# Designing a nanobody against formate dehydrogenase

The target is formate dehydrogenase from Gammaproteobacteria, possibly a single domain of it.

Target sequence: MESQRLIKMLNQISINLSSHRSDEDAAELVKTHITKFWSKTMRDQILSVPSDTPDLSNISKIAIKNLKELNIH

Starting nanobody, numbered sequentially along the chain: QVQLQESGGGLVQAGGSLRLSCTYSGQYAHLPNMGWFRQAPGKERETVATIYKADGYTQYADAVKGRFTISRDNAKDTVYLEMNSLKPEDTAVYYCASWRVNPRTGWYENWGQGTQVTVSS

Predicted starting complex, target first:
């Protein structure tokens, strides 16, 4: 349950959703996926990752930004 | 057409144990991501435990770490939740769900009907 594993998981979800839509639309789907299926612990951990972390894909960065703005508990 | 059926819920005293089972009708050759979720009256559904197809990675809510264990038996197409040291706050309807990402539609998801777990003091 390391932050690096969560980053890899998030990037894989982002890659899988990237091919049929804009980055912004993909990021919204990624955000919805996290909200629905990730535990609060996983969400809290990914939200603690700095937004400029170089290992994050662009879609993943947008998804984290959008999740922070949603202020989900 | 994946179908999920939970079983194993019931009434148990605090400190007791239950094992929930979720059998899926595996129309796919590959195991999906699966998890257990719960919803207490008046609360939002929360993730309890998940198990990921790709590497068997498991994740737990903080409230259940060390007490609950998710596992999968591929031969029986079944996912289990072993619940030990149960507390009254674990009382909820427990749902099994499966999902996979779909590039064109976002994802597919399937939910069971839920099984009640009641923990009395």
């Amino acid at each position: 349950m390391e932050s690096q594993r969560l980053i890899k998981m998030l990037n894989q979800i982002s890659i899988n959703l990237s091919s049929h839509r804009s980055d912004e639309d993909a990021a919204e789907l990624v955000k919805t996926h996290i909200t629905k299926f990730w535990s609060k612990t996983m969400r809290d951990q990914i939200l603690s990752v700095p937004s400029d972390t170089p290992d994050l894909s662009n879609i993943s960065k947008i998804a984290i930004k959008n999740l922070k703005e949603l202020n989900i508990h | 057409q994946v179908q999920l059926q939970e079983s194993g819920g019931g009434l148990v005293q605090a400190g007791g144990s239950l094992r929930l089972s979720c059998t899926y009708s595996g129309q796919y050759a590959h195991l999906p991501n699966m998890g257990w979720f719960r919803q207490a009256p008046g609360k939002e559904r929360e993730t309890v435990a998940t198990i990921y197809k790709a590497d068997g990675y498991t994740q737990y809510a903080d409230a259940v770490k060390g007490r609950f264990t998710i596992s999968r038996d591929n031969a029986k197409d079944t996912v289990y939740l072993e619940m030990n040291s149960l507390k009254p706050e674990d009382t909820a309807v427990y749902y099994c769900a499966s999902w996979r990402v779909n590039p064109r539609t976002g994802w597919y998801e399937n939910w069971g009907q839920g099984t009640q777990v009641t923990v009395s003091s």

All structures and binding outcomes here are computer predictions, and none has been measured in an experiment.

## Design 1: P103W

The binder's Pro103, in CDR3, makes a backbone hydrogen bond to Arg21 in a target loop. Is P103W bad news for binding?

Prediction: No, it's neutral news, and the starting sequence remains the working design. Trp103 keeps the bond and adds contact with the target's Ser19 and His20. However, the binder's Arg104 loses its bond to Arg21, and its Glu109 stops packing against the target's Lys36, so gains and losses may cancel.

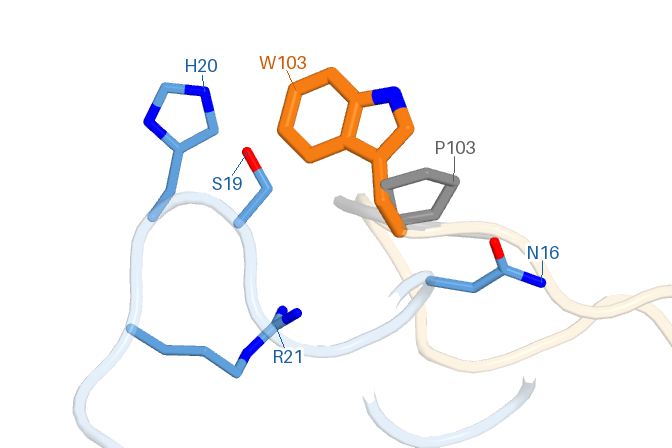
P103W near the target's Asn16, Ser19, His20 and Arg21, with the old side chain in gray, the new one in orange and target residues in blue. Only one of the repeated predictions is pictured each time, with dashes for its possible hydrogen bonds; a bond that most other predictions lack is treated as absent in the text.

## Design 2: A54E

The binder's Ala54, in CDR2, has no steady contact with the target. What is your best estimate: does A54E strengthen, weaken or preserve binding?

Prediction: It weakens binding, by this estimate, and is set aside. Glu54 makes no steady contact either, so the contacts do not explain the loss.

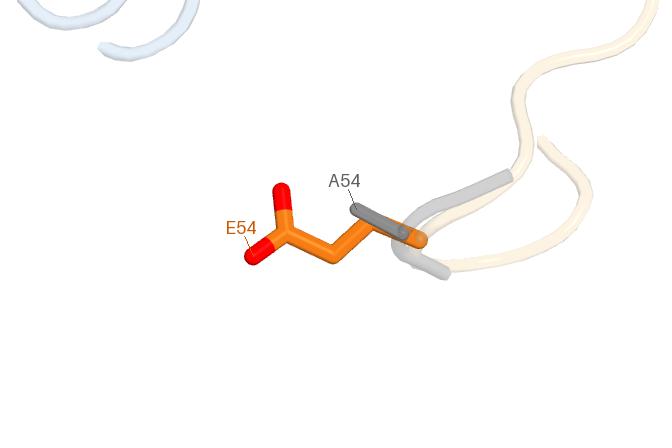
A54E, with no target residue close enough to be drawn.

## Design 3: E109I

The binder's Glu109, in CDR3, lies against Lys36 and Phe37 on a target helix and forms a salt bridge with the lysine. Does E109I affect binding?

Prediction: It seems to: binding weakens sharply, and Glu109 stays. The model cannot place this variant on the target with confidence. Isoleucine is nonpolar and cannot pair with lysine's positive charge, which suggests that the salt bridge matters.

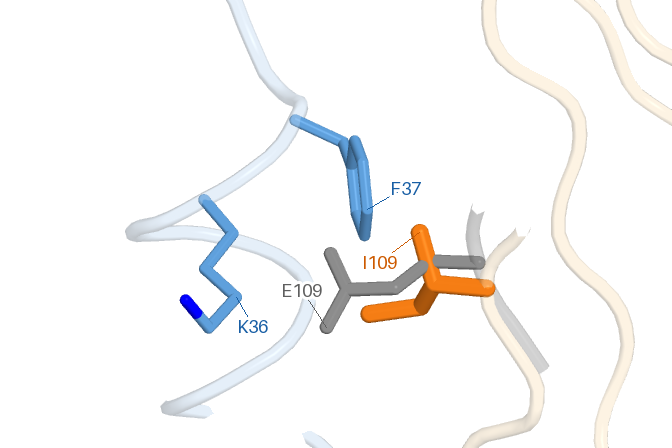
E109I beside the target's Lys36 and Phe37.

## Design 4: V101S and R104D

In the binder's CDR3, Val101 rests on the target's Asn16 and Leu17, while Arg104 makes a backbone hydrogen bond to Arg21. Does a variant with V101S and R104D outperform the working design?

Prediction: No, it underperforms badly and is dropped. No reliable binding geometry emerges. Serine offers less nonpolar surface to Leu17, and aspartate reverses the charge at 104, so either could be responsible.

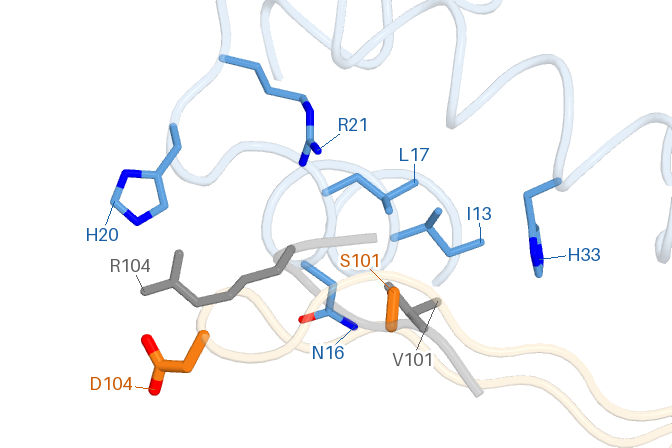
V101S and R104D with the target's Ile13, Asn16, Leu17, His20, Arg21 and His33.

## Design 5: Y52K, R104G and E109Y

The binder's Tyr52, in CDR2, sits against the target's Met9, while Arg104 bonds to Arg21 and Glu109 pairs with Lys36. With Y52K, R104G and E109Y, would the complex be more or less stable?

Prediction: Much less stable, so none is kept. The binder's placement becomes uncertain. Losing the salt bridge may be enough, as E109I suggests, but a charge beside Met9 or a flexible glycine in CDR3 could also contribute.

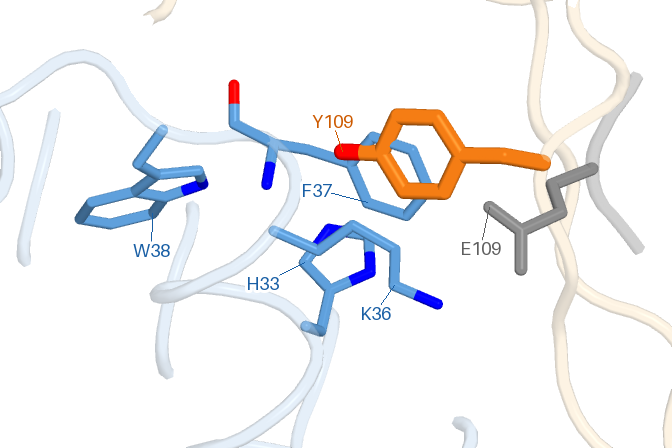
E109Y near the target's His33, Lys36, Phe37 and Trp38, with the variant laid onto the earlier design's pose.

## Design 6: Y52I and W99F

The binder's Tyr52 touches the target's Met9, and its Trp99, in CDR3, meets the target's Phe37. Is there any binding penalty from Y52I and W99F?

Prediction: Yes, a large one, and both original residues stay. The model finds no convincing arrangement. Both replacements are hydrophobic but smaller, so size and shape probably matter at one or both sites.

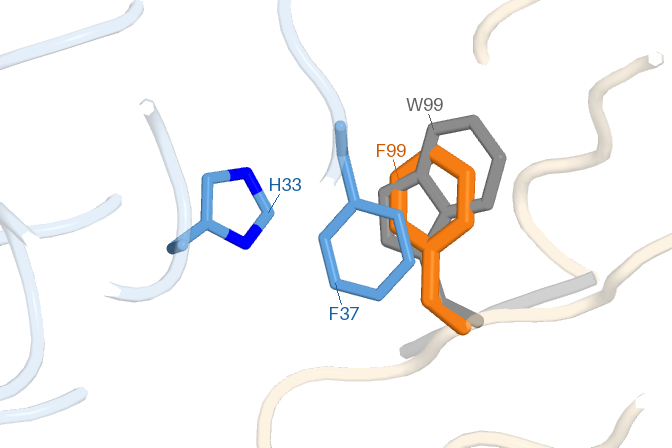
W99F beside the target's His33 and Phe37.

## Design 7: D55Y and Y57K

In the binder's CDR2, Asp55 forms a salt bridge with the target's Arg5, and Tyr57 covers Met1, Arg5 and Met9. Are D55Y and Y57K bad news for binding?

Prediction: Yes, binding suffers greatly, and the pair is discarded. There is no trustworthy complex to inspect. Removing an acid and adding a lysine near Arg5 could turn attraction into repulsion, and the ring at 57 is lost too.

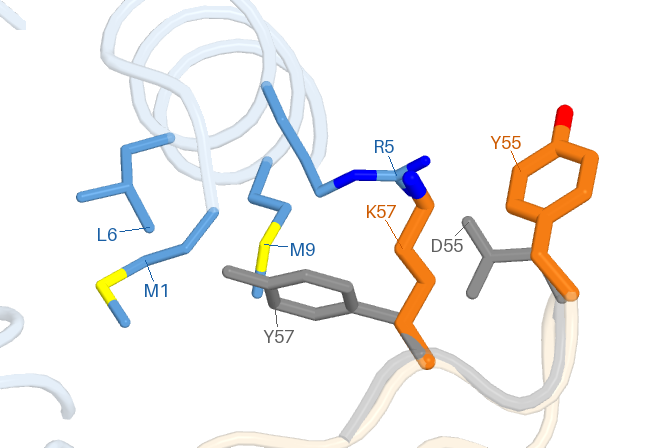
Y57K and D55Y near the target's Met1, Arg5, Leu6 and Met9, with the variant laid onto the earlier design's pose.

## Design 8: Y57T

The binder's Tyr57 spans Met1, Arg5 and Met9 at the start of the target chain. Would you estimate that Y57T alone strengthens, weakens or preserves binding?

Prediction: It weakens binding severely, so Tyr57 stays. The model loses confidence in where the binder sits, even with Asp55 present. Threonine retains a hydroxyl, but probably lacks the reach and broad face needed to cover this helix.

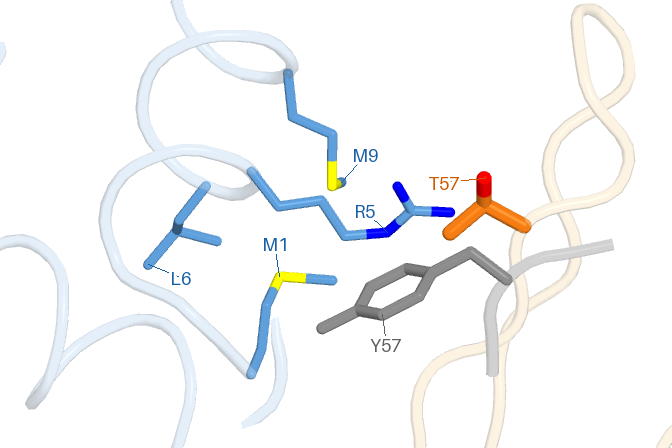
Y57T with the target's Met1, Arg5, Leu6 and Met9.

## Design 9: Q59M

The binder's Gln59, in CDR2, contacts the target's Met1 and Met42. Does Q59M change how well the binder holds the target?

Prediction: It seems to: binding weakens, and Gln59 is retained. Met59 touches Met42 but no longer Met1, while the binder's Tyr52 gains a hydrogen bond to the target's Trp38. Glutamine's polar tip may suit this spot better, despite the methionines around it.

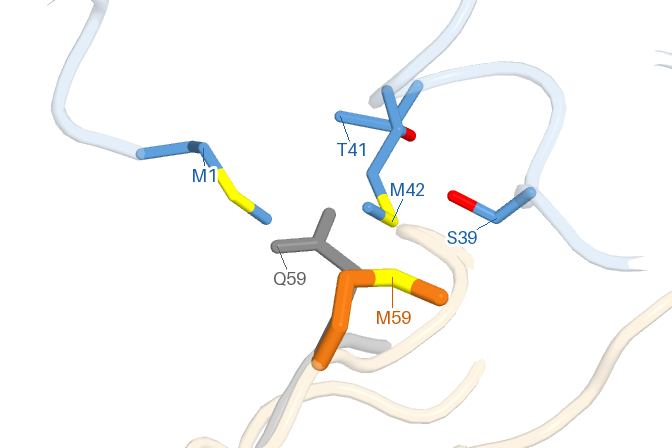
Q59M among the target's Met1, Ser39, Thr41 and Met42.

## Design 10: V101I and R104L

The binder's Val101 lies on the target's Asn16 and Leu17, and Arg104 bonds through the backbone to Arg21. Is it fair to say that V101I with R104L outperforms the working design?

Prediction: Yes, it does, and this becomes the working design. Ile101 keeps valine's contacts and also reaches the target's His33. Leu104 preserves the backbone bond, which needs no particular side chain. Fuller packing at 101 or less positive charge near Arg21 could explain the gain, but neither substitution is tested alone.

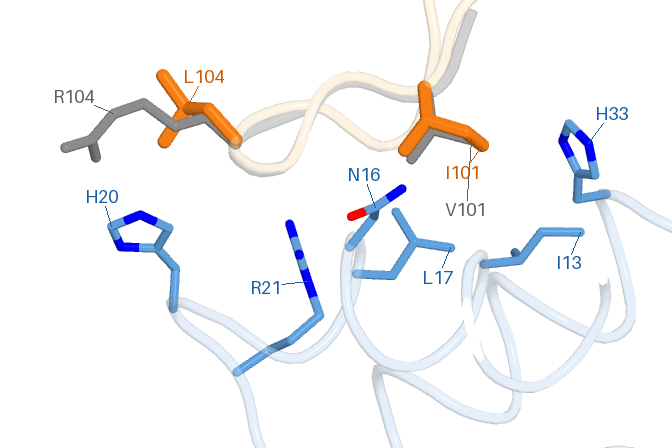
V101I and R104L with the target's Ile13, Asn16, Leu17, His20, Arg21 and His33.

## Design 11: Y52R and G106S

The binder's Tyr52 rests on the target's Met9, and Gly106, in CDR3, just brushes Leu17, Arg21 and Leu29. Would Y52R and G106S make the complex more or less stable?

Prediction: Far less stable, and neither is carried forward. The model settles on no dependable position for the binder. Arginine may suit the nonpolar Met9 poorly, or serine may crowd a turn that needs glycine.

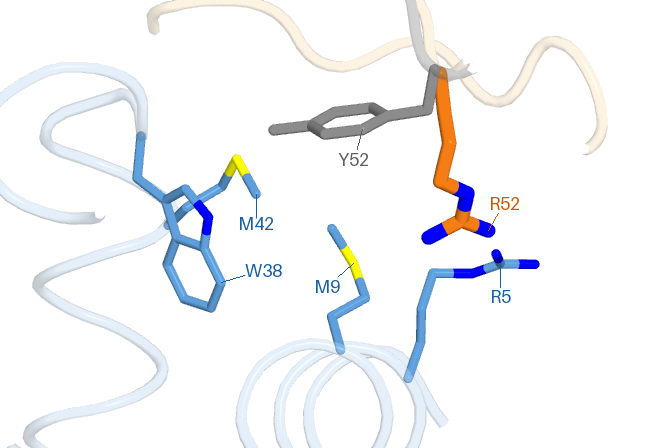
Y52R near the target's Arg5, Met9, Trp38 and Met42, with the variant laid onto the earlier design's pose.

## Design 12: T105V

The binder's Thr105, in CDR3, only grazes the target's Arg21. Does T105V carry a binding penalty?

Prediction: None; it's a bonus, and Val105 joins the working design. Valine has no more contact with Arg21 than threonine does, so the contacts leave the gain unexplained. Swapping a hydroxyl for a methyl group might subtly favor the loop's bound shape.

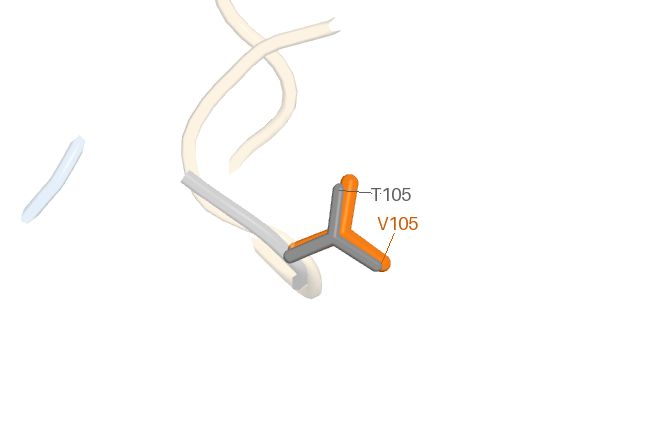
T105V, with no target residue near enough to be shown.

## Design 13: K53W and L104R

The binder's Lys53, in CDR2, has no lasting target contact. Its Leu104 now lies against the target's His20 and keeps the backbone bond to Arg21. Are K53W and L104R bad news for binding?

Prediction: Yes, binding suffers, and the working design stands. Trp53 finds no steady partner, and Arg104 makes the same contacts as leucine. The contacts reveal no cause for the decline.

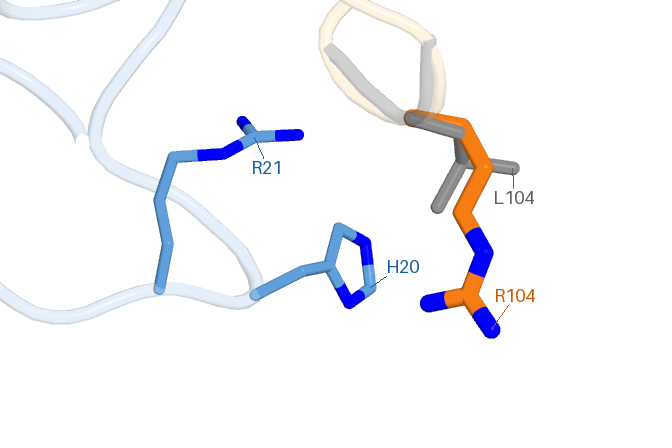
L104R beside the target's His20 and Arg21.

## Design 14: N33D, K53W and L104R

The binder's Asn33, in CDR1, has no steady target contact, nor does Lys53, while Leu104 engages the target's His20 and Arg21. By your estimate, do N33D, K53W and L104R strengthen, weaken or preserve binding?

Prediction: They roughly preserve it, and the working design is unchanged. Asp33 and Trp53 form no steady contacts, and Arg104 matches leucine's. N33D is the only difference from design 13, so it appears to offset that loss, perhaps through overall charge or loop shape.

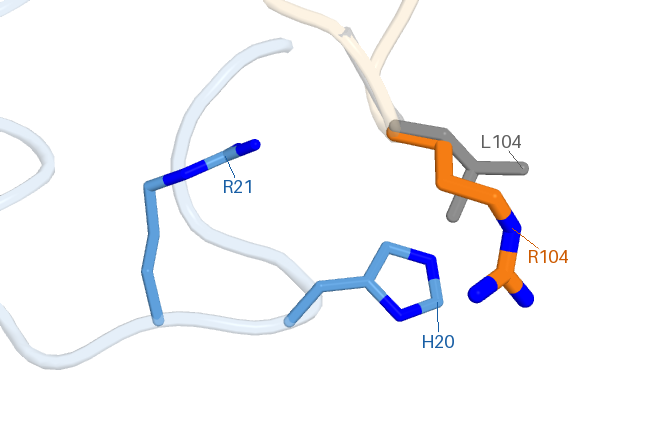
L104R with the target's His20 and Arg21.

## Design 15: Y52F and W107F

The binder's Tyr52 meets the target's Met9, and Trp107, in CDR3, lies across Leu29, Thr32, His33 and Phe37 on a target helix. Do Y52F and W107F affect binding?

Prediction: They seem to: binding weakens greatly, and both are dropped. Phe52 touches Met9 and Met42, while Phe107 gains Lys36 but loses Leu29. Keeping both positions aromatic is apparently insufficient, though the cost could come from the missing hydroxyl at 52, the smaller ring at 107, or both.

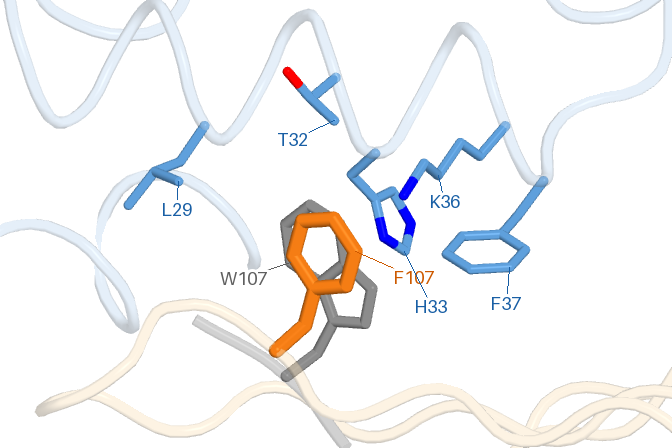
W107F against the target's Leu29, Thr32, His33, Lys36 and Phe37.

## Design 16: P103N, V105E and W107H

The binder's Pro103 bonds to the target's Arg21, Val105 skims that residue, and Trp107 covers the helix from Leu29 to Phe37. Does a variant with P103N, V105E and W107H outperform the working design?

Prediction: No, it falls far short and is set aside. How it would sit on the target is unclear. Three polar replacements remove both nonpolar surface and proline's rigidity from CDR3, and any of them could contribute.

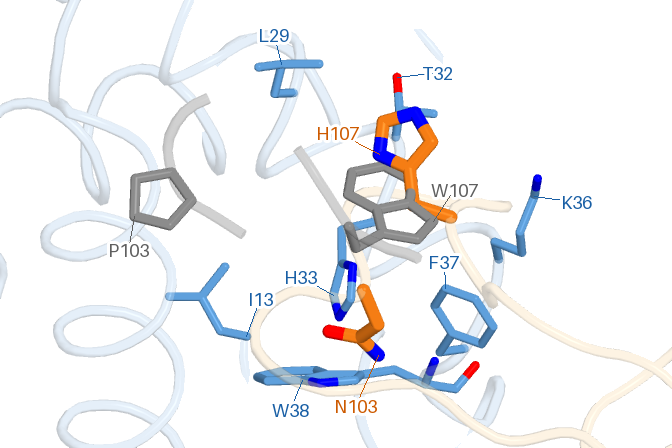
P103N and W107H with the target's Ile13, Leu29, Thr32, His33, Lys36, Phe37 and Trp38, the variant being laid onto the earlier design's pose.

## Design 17: W107A

The binder's Trp107 contacts the target's Leu29, Thr32, His33 and Phe37. With W107A alone, would the complex be more or less stable?

Prediction: Less stable, so Trp107 stays. Ala107 makes only glancing contact with the target's Leu17, and the binder loses both backbone bonds to Arg21 and its contact with His20. The binder's Ile101, Pro103 and Trp111 pick up the target's Ile13, Asn16 and Phe37, respectively. Tryptophan thus seems to position CDR3 as well as cover the helix.

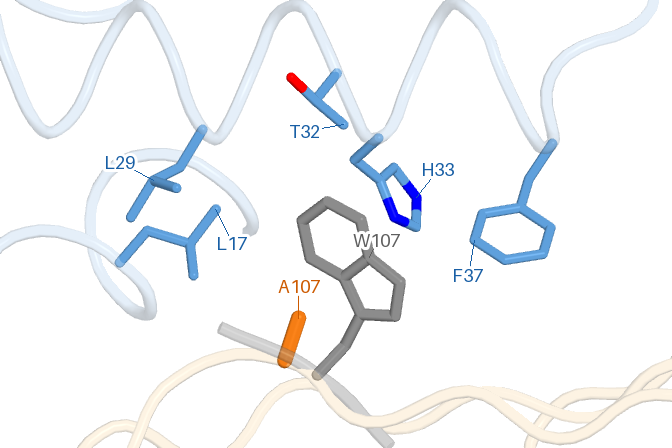
W107A near the target's Leu17, Leu29, Thr32, His33 and Phe37.

## Design 18: N33D, A54E and L104R

The binder's Asn33 and Ala54 lack steady target contacts, while Leu104 touches the target's His20 and bonds to Arg21. Is there any binding penalty from N33D, A54E and L104R?

Prediction: None; it's a bonus, and all three enter the working design. Neither acid makes a steady contact, and Arg104 keeps leucine's partners. Added negative charge might complement the target's basic residues from a distance. Yet A54E alone is unfavorable in design 2, so any benefit from it seems to depend on the surrounding sequence.

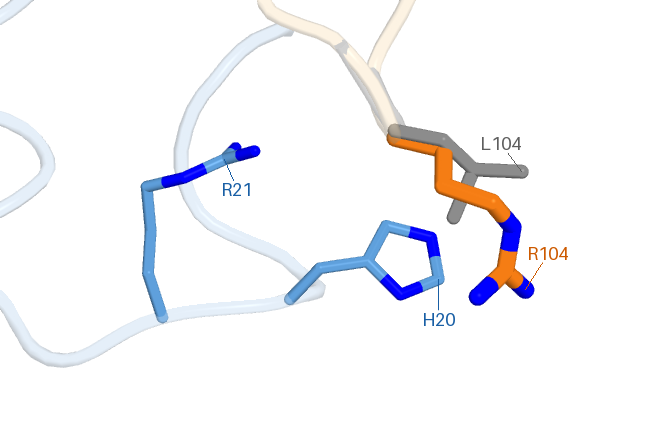
L104R next to the target's His20 and Arg21.

## Design 19: D55G, Y57M and W107R

The binder's Asp55 pairs with the target's Arg5. Its Tyr57 lies on Arg5 and Met9 and now hydrogen-bonds to Glu2, while Trp107 covers the helix around His33. Are D55G, Y57M and W107R bad news for binding?

Prediction: Yes, binding suffers heavily, and none is adopted. The model offers no credible placement. A salt bridge and two aromatic side chains disappear together, so their separate costs are unknown.

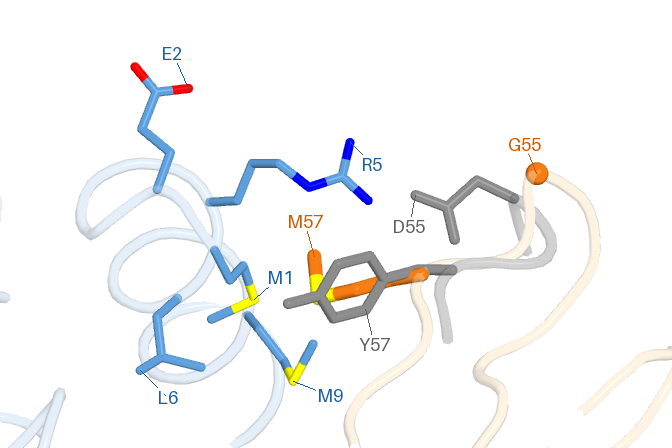
Y57M and D55G with the target's Met1, Glu2, Arg5, Leu6 and Met9.

## The final design

Design 18 is the best overall, with a confidently modelled interface and far better predicted binding than the start. It carries N33D, A54E, V101I and T105V, and position 104 is back to its original arginine.

Final sequence: QVQLQESGGGLVQAGGSLRLSCTYSGQYAHLPDMGWFRQAPGKERETVATIYKEDGYTQYADAVKGRFTISRDNAKDTVYLEMNSLKPEDTAVYYCASWRINPRVGWYENWGQGTQVTVSS

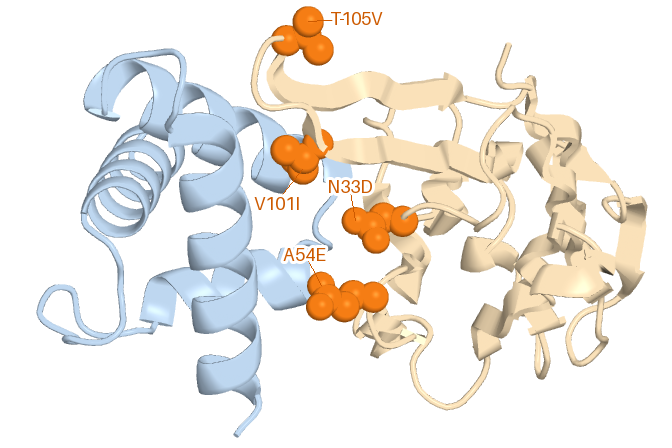
The whole final complex, with the target in pale blue, the binder in pale orange and side chains that differ from the start as orange spheres.

## What this target wants from a binder

The predictions favor large aromatic side chains against the target's helices, with acids paired to the basic residues alongside. In CDR2, that means Tyr57 over the target's Arg5 and Met9, Tyr52 on Met9, and Asp55 opposite Arg5. In CDR3, it means Trp107 across Leu29, Thr32, His33 and Phe37, Trp99 on His33 and Phe37, and Glu109 opposite Lys36. Single substitutions support Tyr57, Trp107 and Glu109, while the other three are changed only in combinations.

The models also favor polar Gln59, which finally hydrogen-bonds to the target's Ser39, along with branched nonpolar residues at binder positions 101 and 105. Positions 103 and 104 bond to the target's Arg21 through the backbone and tolerate some variety. The binder's framework residues Phe37, Thr47 and Asp62 contact the target's Phe37, Trp38, Ser39 and Thr41 throughout the comparison of start and finish, but no alternatives are tested.

The predictions argue against shrinking the aromatics, removing the salt bridges or placing positive charge beside the target's Arg5 and Met9. They favor acids at binder positions 33 and 54 in the final combination, though these make no steady contact and may not help in another sequence.